One aspartate on barstar, the bacterial inhibitor of the ribonuclease barnase, was touched by four different heavy-chain side chains of the starting antibody. It belonged to a strongly acidic face, so charge and polarity mattered here as much as greasy contact.

Target, barstar: MTNGSVPFKQVAIDASEIRDWPSFHAVFAKAFGFPDFYGRNMDAWIDSMTDLDDPSAGMSKVHSPPDGIVLVKVLNAKAFSKRCPEQYRALNDCSAFVNWRRLEQGSAPVLALSYHE

Starting antibody, heavy chain (HC) and light chain (LC) variable domains: VH: DVQLQESGPSLVKPSQTLSLTCSVTGDVKKVYGVSWIRKFPGNRLEYMGFVLFFGTTRYNPSLKSRISITRDTSKNQYYLDLNSVTTEDTATYYCANERGEYWGQGTLVTVSA VL: DIVLTQSPATLSVTPGNSVSLSCRASQSVGNYLHWYQQKSHESPRLLIKYASKSESGIPSRFSGSGSGTDFTLSINSVETEDFGMYFCQQVYEFPSTFGGGTKLEIK

Modelled complex:
């Protein structure tokens, strides 16, 4: 962390392991530690991500610090975007939606995506 | 400006189901999910559970399978059902947004024969 | 469940004096602790988030400190409108839990 910077927590997503919707949700559920009741769809993904700053919700083992973000490092992103265009677009759109809904609630955004080839 | 308000019966008989509604009005976008909290006589607060915008729920294990929290987003209403109530369920029931920033005024529910 | 023990149960104070309210957790909750005020005939009001972050619109005489297991809510120069119940809440693990409360009353 740098002085005066936004605090953050990093999570690495190895997108080479994503081939379809079941593997997308399996990879994210493992990386974030989503509970067994995780619905394995993008609606559930959004619910799980929206309150990353509230550990007591029990929706994730990964949490943003107060007034901070979770930085999602997407590894092998170029190949992922070509192989799984639907999942790639959903990741982008739903991450933006999480942040937008938080802003509407008067909260700070919580997610940043970092794509790595 | 957002308002949450609880409504439902003030008296419920033992063994019946307590059913409450939380209505959200005003700046409804401020509410992503709703939690239900109750306050027993003697000022003890208990977190009962929540439902989020897309329907994800969690319930306090102390309530086991007696509790159900649901929502109707088209009406901006959230519902609490508590089955098989006893006099120990007598409390003031609150709904609040999931972050605890906005609370309803509370509704006293008495469980009595 | 994480138990929060608030002390004292009742605190009598003359307006203008300062007070500190204690909340102790049965295990570390980091800084994931909130404070609420509940006056007579009102719903709870969020005062402090994450141990020390004041909620918007809360008077500056309210401040929070502590981390881990020991937390303090401080009220400098108590006003007559401050009398009521104060609760701490851990937001570290599900289910979230509340302390038993401290009643702040006029001496």
């Amino acid at each position: 962390m740098t002085n005066g910077s936004v605090p953050f927590k990093q999570v690495a997503i190895d997108a080479s392991e994503i081939r379809d919707w079941p593997s997308f949700h399996a990879v994210f559920a493992k990386a974030f530690g989503f509970p067994d009741f995780y619905g394995r769809n993008m609606d559930a993904w959004i619910d799980s991500m929206t309150d990353l700053d509230d550990p007591s919700a029990g929706m994730s083992k990964v949490h943003s610090p107060p007034d901070g973000i979770v930085l999602v490092k997407v590894l092998n992103a170029k190949a992922f975007s070509k192989r799984c265009p639907e999942q790639y677009r959903a990741l982008n759109d739903c991450s933006a939606f999480v942040n937008w809904r938080r802003l509407e609630q008067g909260s700070a955004p919580v997610l940043a995506l970092s794509y790595h080839e | 400006d957002v308002q949450l308000q609880e409504s439902g019966p003030s008296l419920v008989k033992p063994s019946q189901t307590l059913s409450l509604t939380c209505s959200v009005t005003g700046d409804v976008k401020k509410v992503y999910g709703v939690s239900w909290i109750r306050k027993f006589p003697g000022n003890r607060l208990e977190y009962m559970g929540f439902v989020l915008f897309f329907g994800t729920t969690r319930y306090n294990p102390s309530l086991k399978s007696r509790i159900s929290i649901t929502r109707d987003t088209s009406k901006n209403q959230y519902y609490l059902d508590l089955n098989s109530v006893t006099t120990e369920d007598t409390a003031t029931y609150y709904c609040a947004n999931e972050r605890g920033e906005y609370w309803g005024q509370g509704t006293l529910v008495t469980v009595s024969a | 469940d994480i138990v929060l023990t608030q002390s004292p149960a009742t605190l009598s104070v003359t307006p203008g004096n300062s007070v500190s309210l204690s909340c102790r957790a049965s295990q570390s909750v980091g800084n994931y602790l909130h404070w609420y005020q509940q006056k007579s005939h009102e719903s709870p009001r969020l005062l402090i988030k994450y141990a020390s972050k004041s909620e918007s619109g809360i008077p500056s005489r309210f401040s929070g400190s502590g981390s881990g297991t020991d937390f303090t809510l401080s009220i400098n120069s108590v006003e007559t409108e401050d009398f009521g119940m104060y609760f701490c809440q851990q937001v570290y693990e599900f289910p979230s839990t509340f302390g038993g409360g401290t009643k702040l009353e006029i001496k």

Residues are numbered sequentially along each chain. The structures were all computed, and each verdict on binding was read from those modelled interfaces, not measured in a laboratory.

The aspartate was D47. In the starting template, HC Y32, L52, F54 and T56 gathered around it. HC R99 formed salt bridges with barstar's D51 and D53, while LC K53 did the same with D67. Barstar's R101 accompanied its E104 and Q105 beside CDR-H1, and the light chain lay over P55, S56 and P66.

### Design 1: HC K30->L/R99->K

These two mutations, in CDR-H1 and CDR-H3, were predicted to destabilize the complex. R99 had bridged D51 and D53 and hydrogen-bonded to S107; K99 kept only the S107 bond. L30 packed on Q105, which K30 had merely brushed, but HC E98 lost its bond to that same residue. Arginine spreads its charge over a broader group than lysine does, which may be why the acidic pair was held less well. The template stayed as it was.

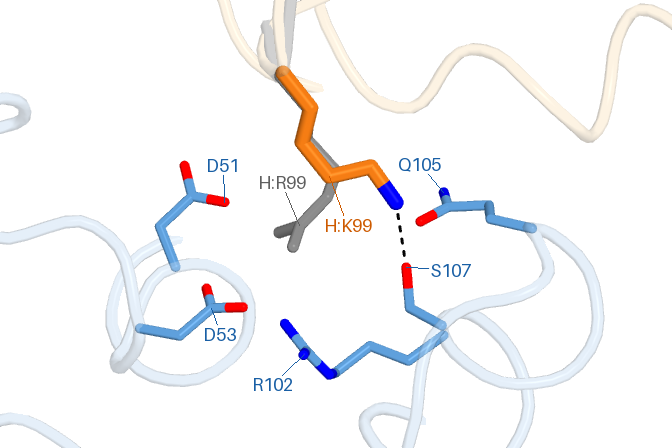
HC R99->K near barstar D51, D53, R102, Q105 and S107, with the old side chain in gray, the new one in orange and the target in blue. Each close-up shows one of several predicted models, with close polar atoms joined by dashes; some don't hold up in repeat predictions, and the text doesn't count them.

### Design 2: HC K29->E/Y32->V/F53->Y

With this trio, the complex was predicted to bind far worse. In the template, K29 packed on barstar's E104 and its backbone bonded to R101, Y32 hydrogen-bonded to D47 and packed on T50 and Q105, and F53 only grazed the target. None of the three replacements could be placed reliably in the model, so their contacts cannot be compared. One likely contributor was the glutamate at 29, which brought a negative charge towards E104. The mutations were dropped.

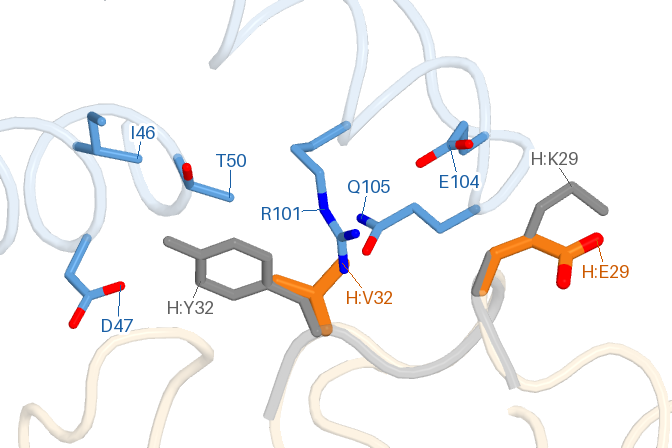
HC Y32->V and K29->E near barstar I46, D47, T50, R101, E104 and Q105.

### Design 3: HC Y32->K/LC N31->S

Here too the prediction was a large loss of binding. Y32 was the CDR-H1 tyrosine bonded to D47; LC N31, in CDR-L1, had only light contact with P66. Neither new residue settled into a dependable position, so the contacts do not say why a lysine facing acidic D47 fared so badly, or which mutation mattered more. The template was unchanged.

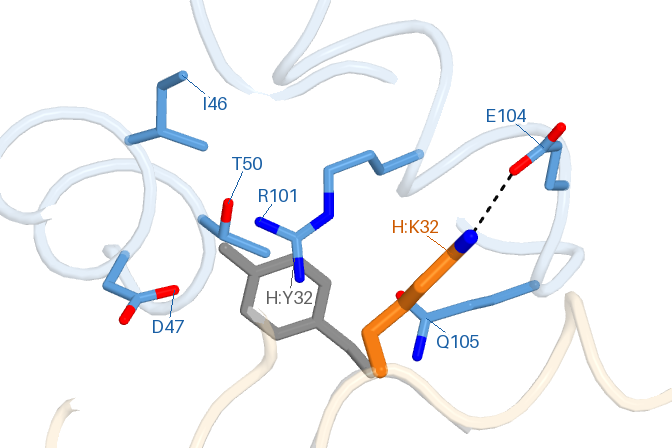
HC Y32->K near barstar I46, D47, T50, R101, E104 and Q105.

### Design 4: HC E98->R/LC Y92->N

This pair, in CDR-H3 and CDR-L3, was predicted to stabilize the complex, and both mutations were carried forward. E98 had bonded to Q105 but sat close to D51, a residue of like charge. R98 instead formed salt bridges with D51 and D54, and replacing repulsion with attraction probably helped. LC N92 touched P55 and S56 as lightly as Y92 had. There were costs: HC K29 lost its backbone bond to R101, and LC F94 lost its backbone bond to S56.

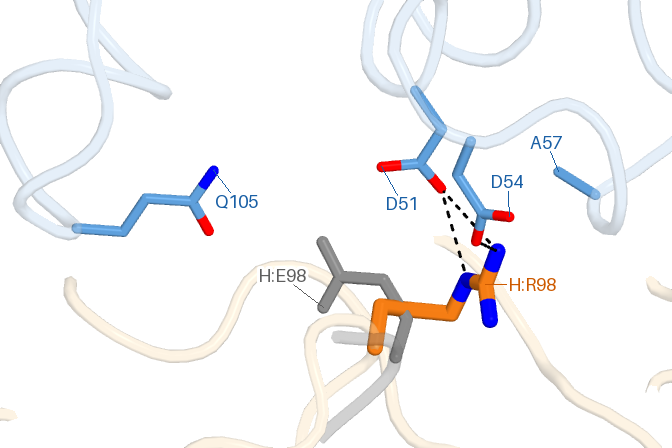
HC E98->R near barstar D51, D54, A57 and Q105.

### Design 5: HC L52->F/R58->N

Made on the new template, this CDR-H2 pair was predicted to bind better again, and it became part of the template. L52 had packed on D47 alone, whereas F52 reached D47, D51 and M59. N58 kept R58's packing on F37 but gave up M59, and its side chain bonded to the backbone of A57 instead of G58. HC R98 and LC F94 both gained packing on A57. The larger aromatic ring at 52 may have covered more of the target, though the two mutations were never separated.

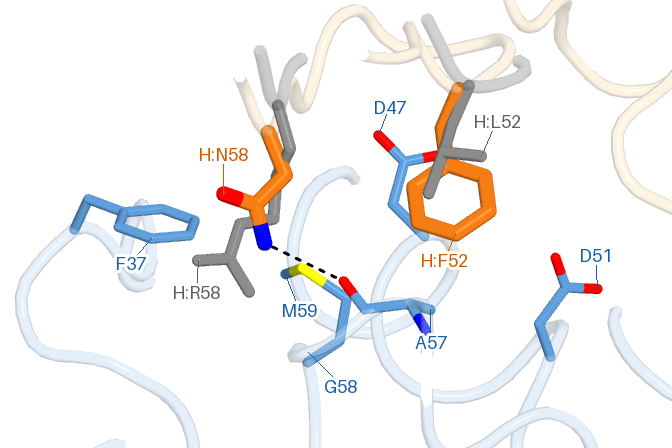
HC R58->N and L52->F near barstar F37, D47, D51, A57, G58 and M59.

### Design 6: HC Y32->Q/F52->K/F54->L

For these three, binding was predicted to be about the same, so the template stood. Q32 lost the bond to D47 and made one to the backbone of R101. K52 kept its predecessor's packing and added a salt bridge with D51 and a bond to T50. L54 held D43, I46 and D47 but let go of F97. Perhaps the new charge pair at D51 offset what was lost elsewhere.

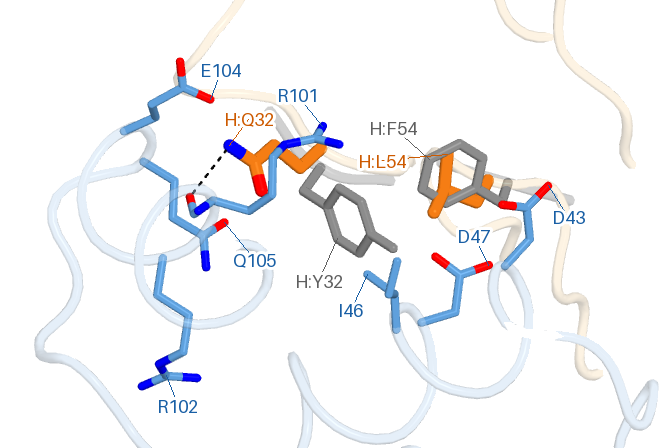
HC Y32->Q and F54->L near barstar D43, I46, D47, R101, R102, E104 and Q105.

### Design 7: HC F54->I/LC Y50->R

The complex was predicted to be strongly destabilized by this combination. I54 still packed on D43, I46 and D47, but it lost F97 and its backbone bond to D47; neighboring HC G55 lost a similar bond. In CDR-L2, R50 exchanged Y50's bond to the backbone of D53 and its packing on P66 for a salt bridge with D67. That residue was already paired with LC K53, so a second positive charge there may have added little. The template was kept.

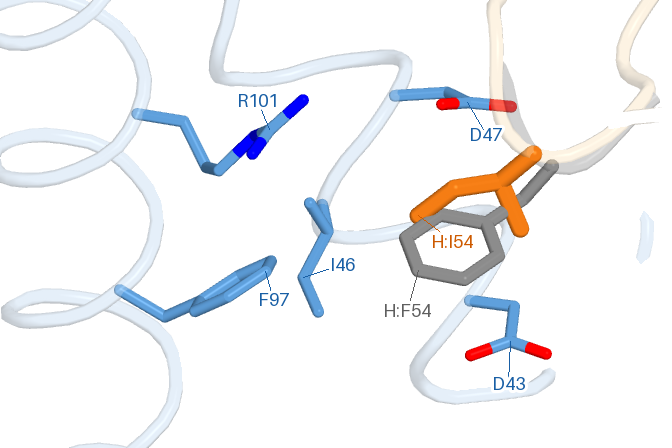
HC F54->I near barstar D43, I46, D47, F97 and R101.

### Design 8: HC F54->G/T57->S/E101->T

Together, these mutations were predicted to stabilize the complex, and all three entered the template. G54 gave up every packing contact of F54, on D43, I46, D47 and F97, yet kept the backbone bond to D47. S57 brushed F37 just as T57 had, and position 101 touched nothing before or after. Over in CDR-H1, K29 packed on W100, and the backbones of K29 and V31 both bonded to R101. Removing a bulky side chain may have let that loop settle closer, but this is an inference from a three-way change.

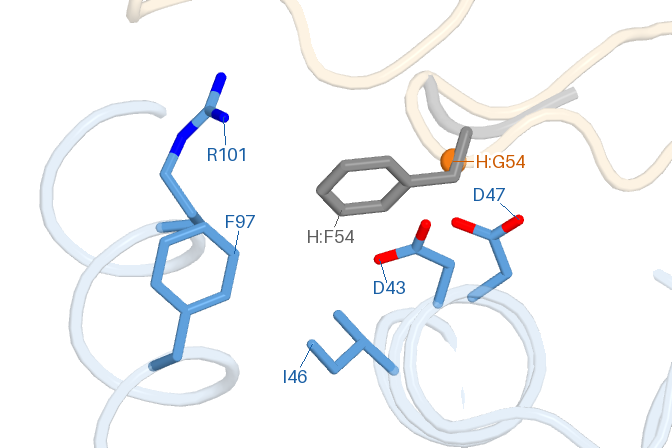
HC F54->G near barstar D43, I46, D47, F97 and R101.

### Design 9: HC T56->G/S57->G/LC S96->T

A much weaker complex was predicted for this design. T56 had packed on F37, D47 and M59 and bonded to D47 through both side chain and backbone; G56 made no steady contact. Positions HC 57 and LC 96 still only skimmed the target. HC Y32 shifted its bond from D47 to D51, and K29 and V31 lost their bonds to R101. Glycine has no side chain with which to replace threonine's contacts, the likeliest reason. The template did not change.

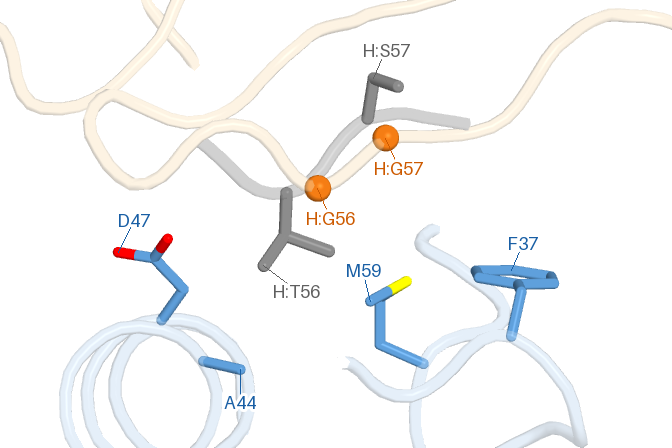
HC T56->G and S57->G near barstar F37, A44, D47 and M59.

### Design 10: HC Y32->N/S57->P

This pair was predicted to bind far worse than the template, which was retained. N32 bonded to R101 and packed on Q105, but abandoned D47 and T50. P57 grazed F37 as S57 had. K29 lost W100, and both K29 and V31 lost their backbone bonds to R101. Asparagine is polar but much smaller than tyrosine, so it probably covered too little, though a share of the loss could belong to the proline.

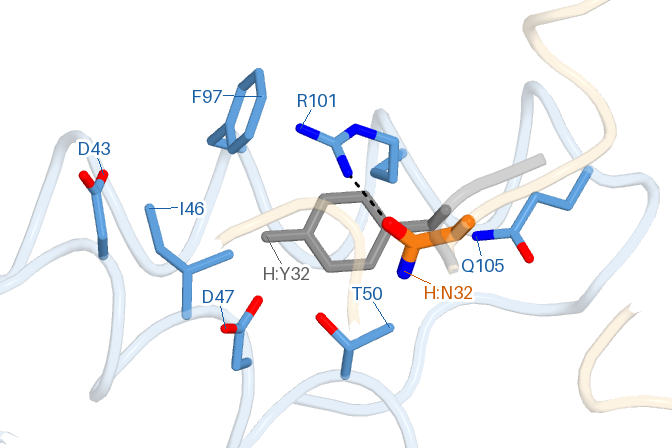
HC Y32->N near barstar D43, I46, D47, T50, F97, R101 and Q105.

### Design 11: HC Y32->K/T56->R/LC Y50->R

Three added positive charges were predicted to destabilize the complex severely. K32 did form a salt bridge with E104, but R56 packed only on A44, and R50 lost Y50's bonds to D53. The CDR-H1 contacts with W100 and R101 went as well. One charge pair at E104 apparently could not repay the lost contacts with D47 and D53. None of the three was kept.

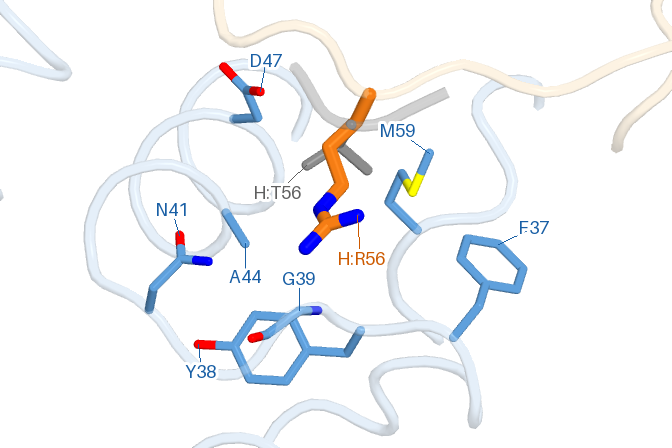
HC T56->R near barstar F37, Y38, G39, N41, A44, D47 and M59.

### Design 12: HC R99->H/LC N92->L

Binding was predicted to be far worse with these mutations, and the template remained. R99 had bridged D51 and D53 and bonded to S107 and the backbone of T50; H99 made a single bond, to Q105. L92 actually gained, packing on P55 and forming a backbone bond with S56. Histidine is mostly uncharged at neutral pH, so it was probably a poor partner for two aspartates.

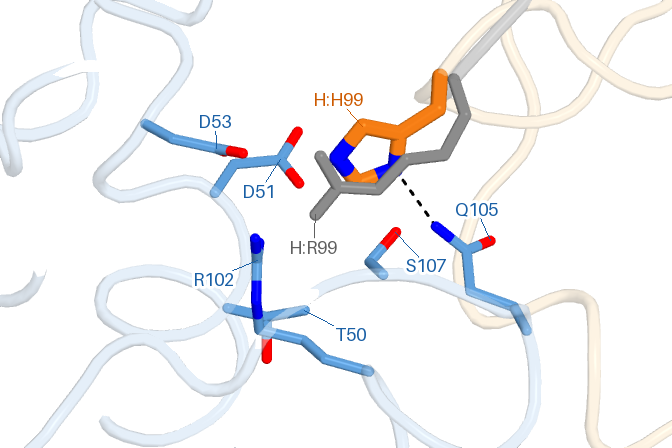
HC R99->H near barstar T50, D51, D53, R102, Q105 and S107.

### Design 13: HC Y32->K/F52->L

The prediction was for plainly worse binding, and the template held. K32 again paired with E104 while losing D47 and T50. L52 kept D47 and M59 but lost T50 and D51, and the CDR-H1 contacts with W100 and R101 disappeared. Leucine's smaller side chain may have left part of the surface uncovered, although the two effects cannot be told apart.

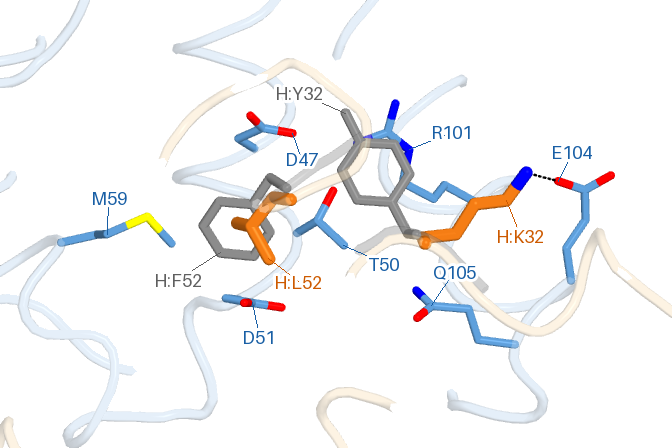
HC Y32->K and F52->L near barstar D47, T50, D51, M59, R101, E104 and Q105.

### Design 14: LC Y32->E/S96->E

These two light-chain glutamates were predicted to destabilize the complex by a wide margin, and neither was kept. E32 still packed on P55, and E96 gained a bond to S56, but both placed negative charge close to D54. That repulsion is the simplest explanation. HC K29 formed a salt bridge with E104 but lost its contacts with W100 and R101.

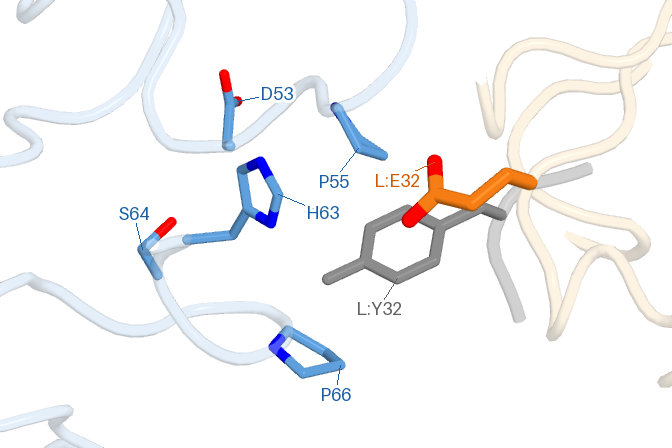
LC Y32->E near barstar D53, P55, H63, S64 and P66.

### Design 15: HC F52->H/S57->I

This CDR-H2 pair was predicted to bind worse, leaving the template in place. Position 52 does not show why: H52 kept all of F52's packing and added bonds to D47 and D51. I57 touched F37 no more than S57 had. The visible losses were again in CDR-H1, where K29 and V31 let go of R101, and the contacts leave the cause open.

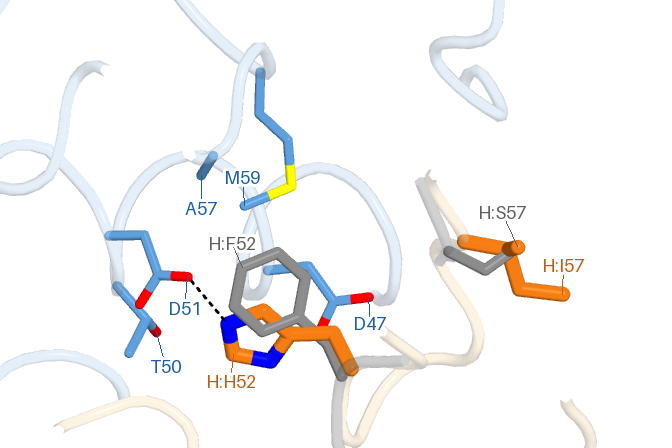
HC F52->H and S57->I near barstar D47, T50, D51, A57 and M59.

### Design 16: HC T56->R/LC K53->H

The last pair was predicted to bind far worse, and the template stood. R56 packed on F37, Y38 and M59 but lost all contact with D47. In CDR-L2, H53 replaced K53's salt bridge with D67 by a hydrogen bond. HC Y32 moved its bond from D47 to D51. Arginine is much larger than threonine and probably did not fit as well beside D47.

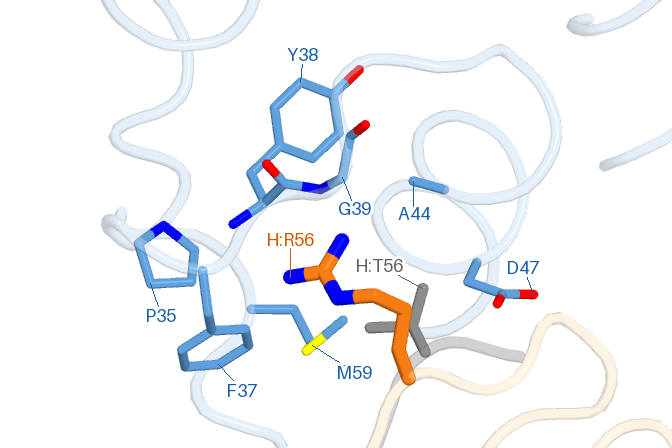
HC T56->R near barstar P35, F37, Y38, G39, A44, D47 and M59.

### The final design

The best design overall was Design 8, predicted to bind far better than the starting antibody. It carried HC L52->F/F54->G/T57->S/R58->N/E98->R/E101->T and LC Y92->N.

Final antibody, heavy and light chains: VH: DVQLQESGPSLVKPSQTLSLTCSVTGDVKKVYGVSWIRKFPGNRLEYMGFVFFGGTSNYNPSLKSRISITRDTSKNQYYLDLNSVTTEDTATYYCANRRGTYWGQGTLVTVSA VL: DIVLTQSPATLSVTPGNSVSLSCRASQSVGNYLHWYQQKSHESPRLLIKYASKSESGIPSRFSGSGSGTDFTLSINSVETEDFGMYFCQQVNEFPSTFGGGTKLEIK

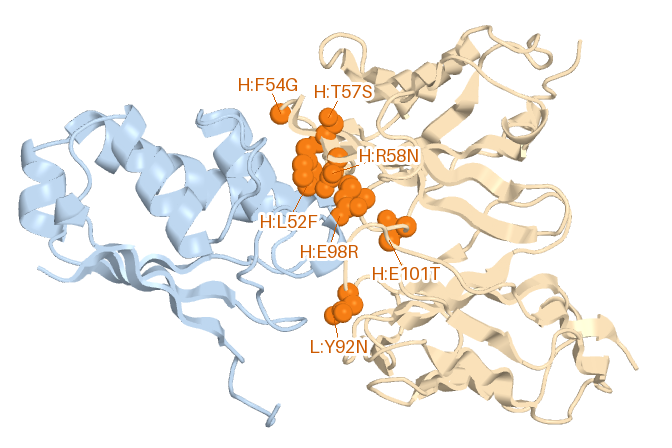
The whole final complex, with barstar in pale blue, the antibody in pale orange and the side chains that differ from the start as orange spheres.

### What this target wanted

The predictions favored positive charge in CDR-H3, opposite D51, D53 and D54. Arginine served at both HC 98 and 99, and lysine or histidine at 99 came with losses, though always alongside another mutation. At HC 56, a small polar threonine beside D47 looked valuable: glycine and arginine both came with large losses, in three designs. HC Y32 also seemed worth keeping. Valine, asparagine and lysine all accompanied losses, while glutamine broke even in a triple change.

At HC 52, a broad aromatic was favored over leucine or histidine, with lysine a possible alternative. HC 54 did not need bulk, since glycine was accepted there. On the light chain, tyrosine at 50 and lysine at 53 suited D53 and D67, though their replacements were tested only in combination. Above all, the predictions advised against adding negative charge near D51, D54 or E104, and against assuming that any new positive charge would help: where it displaced contacts with D47 or D53, binding was usually predicted to suffer.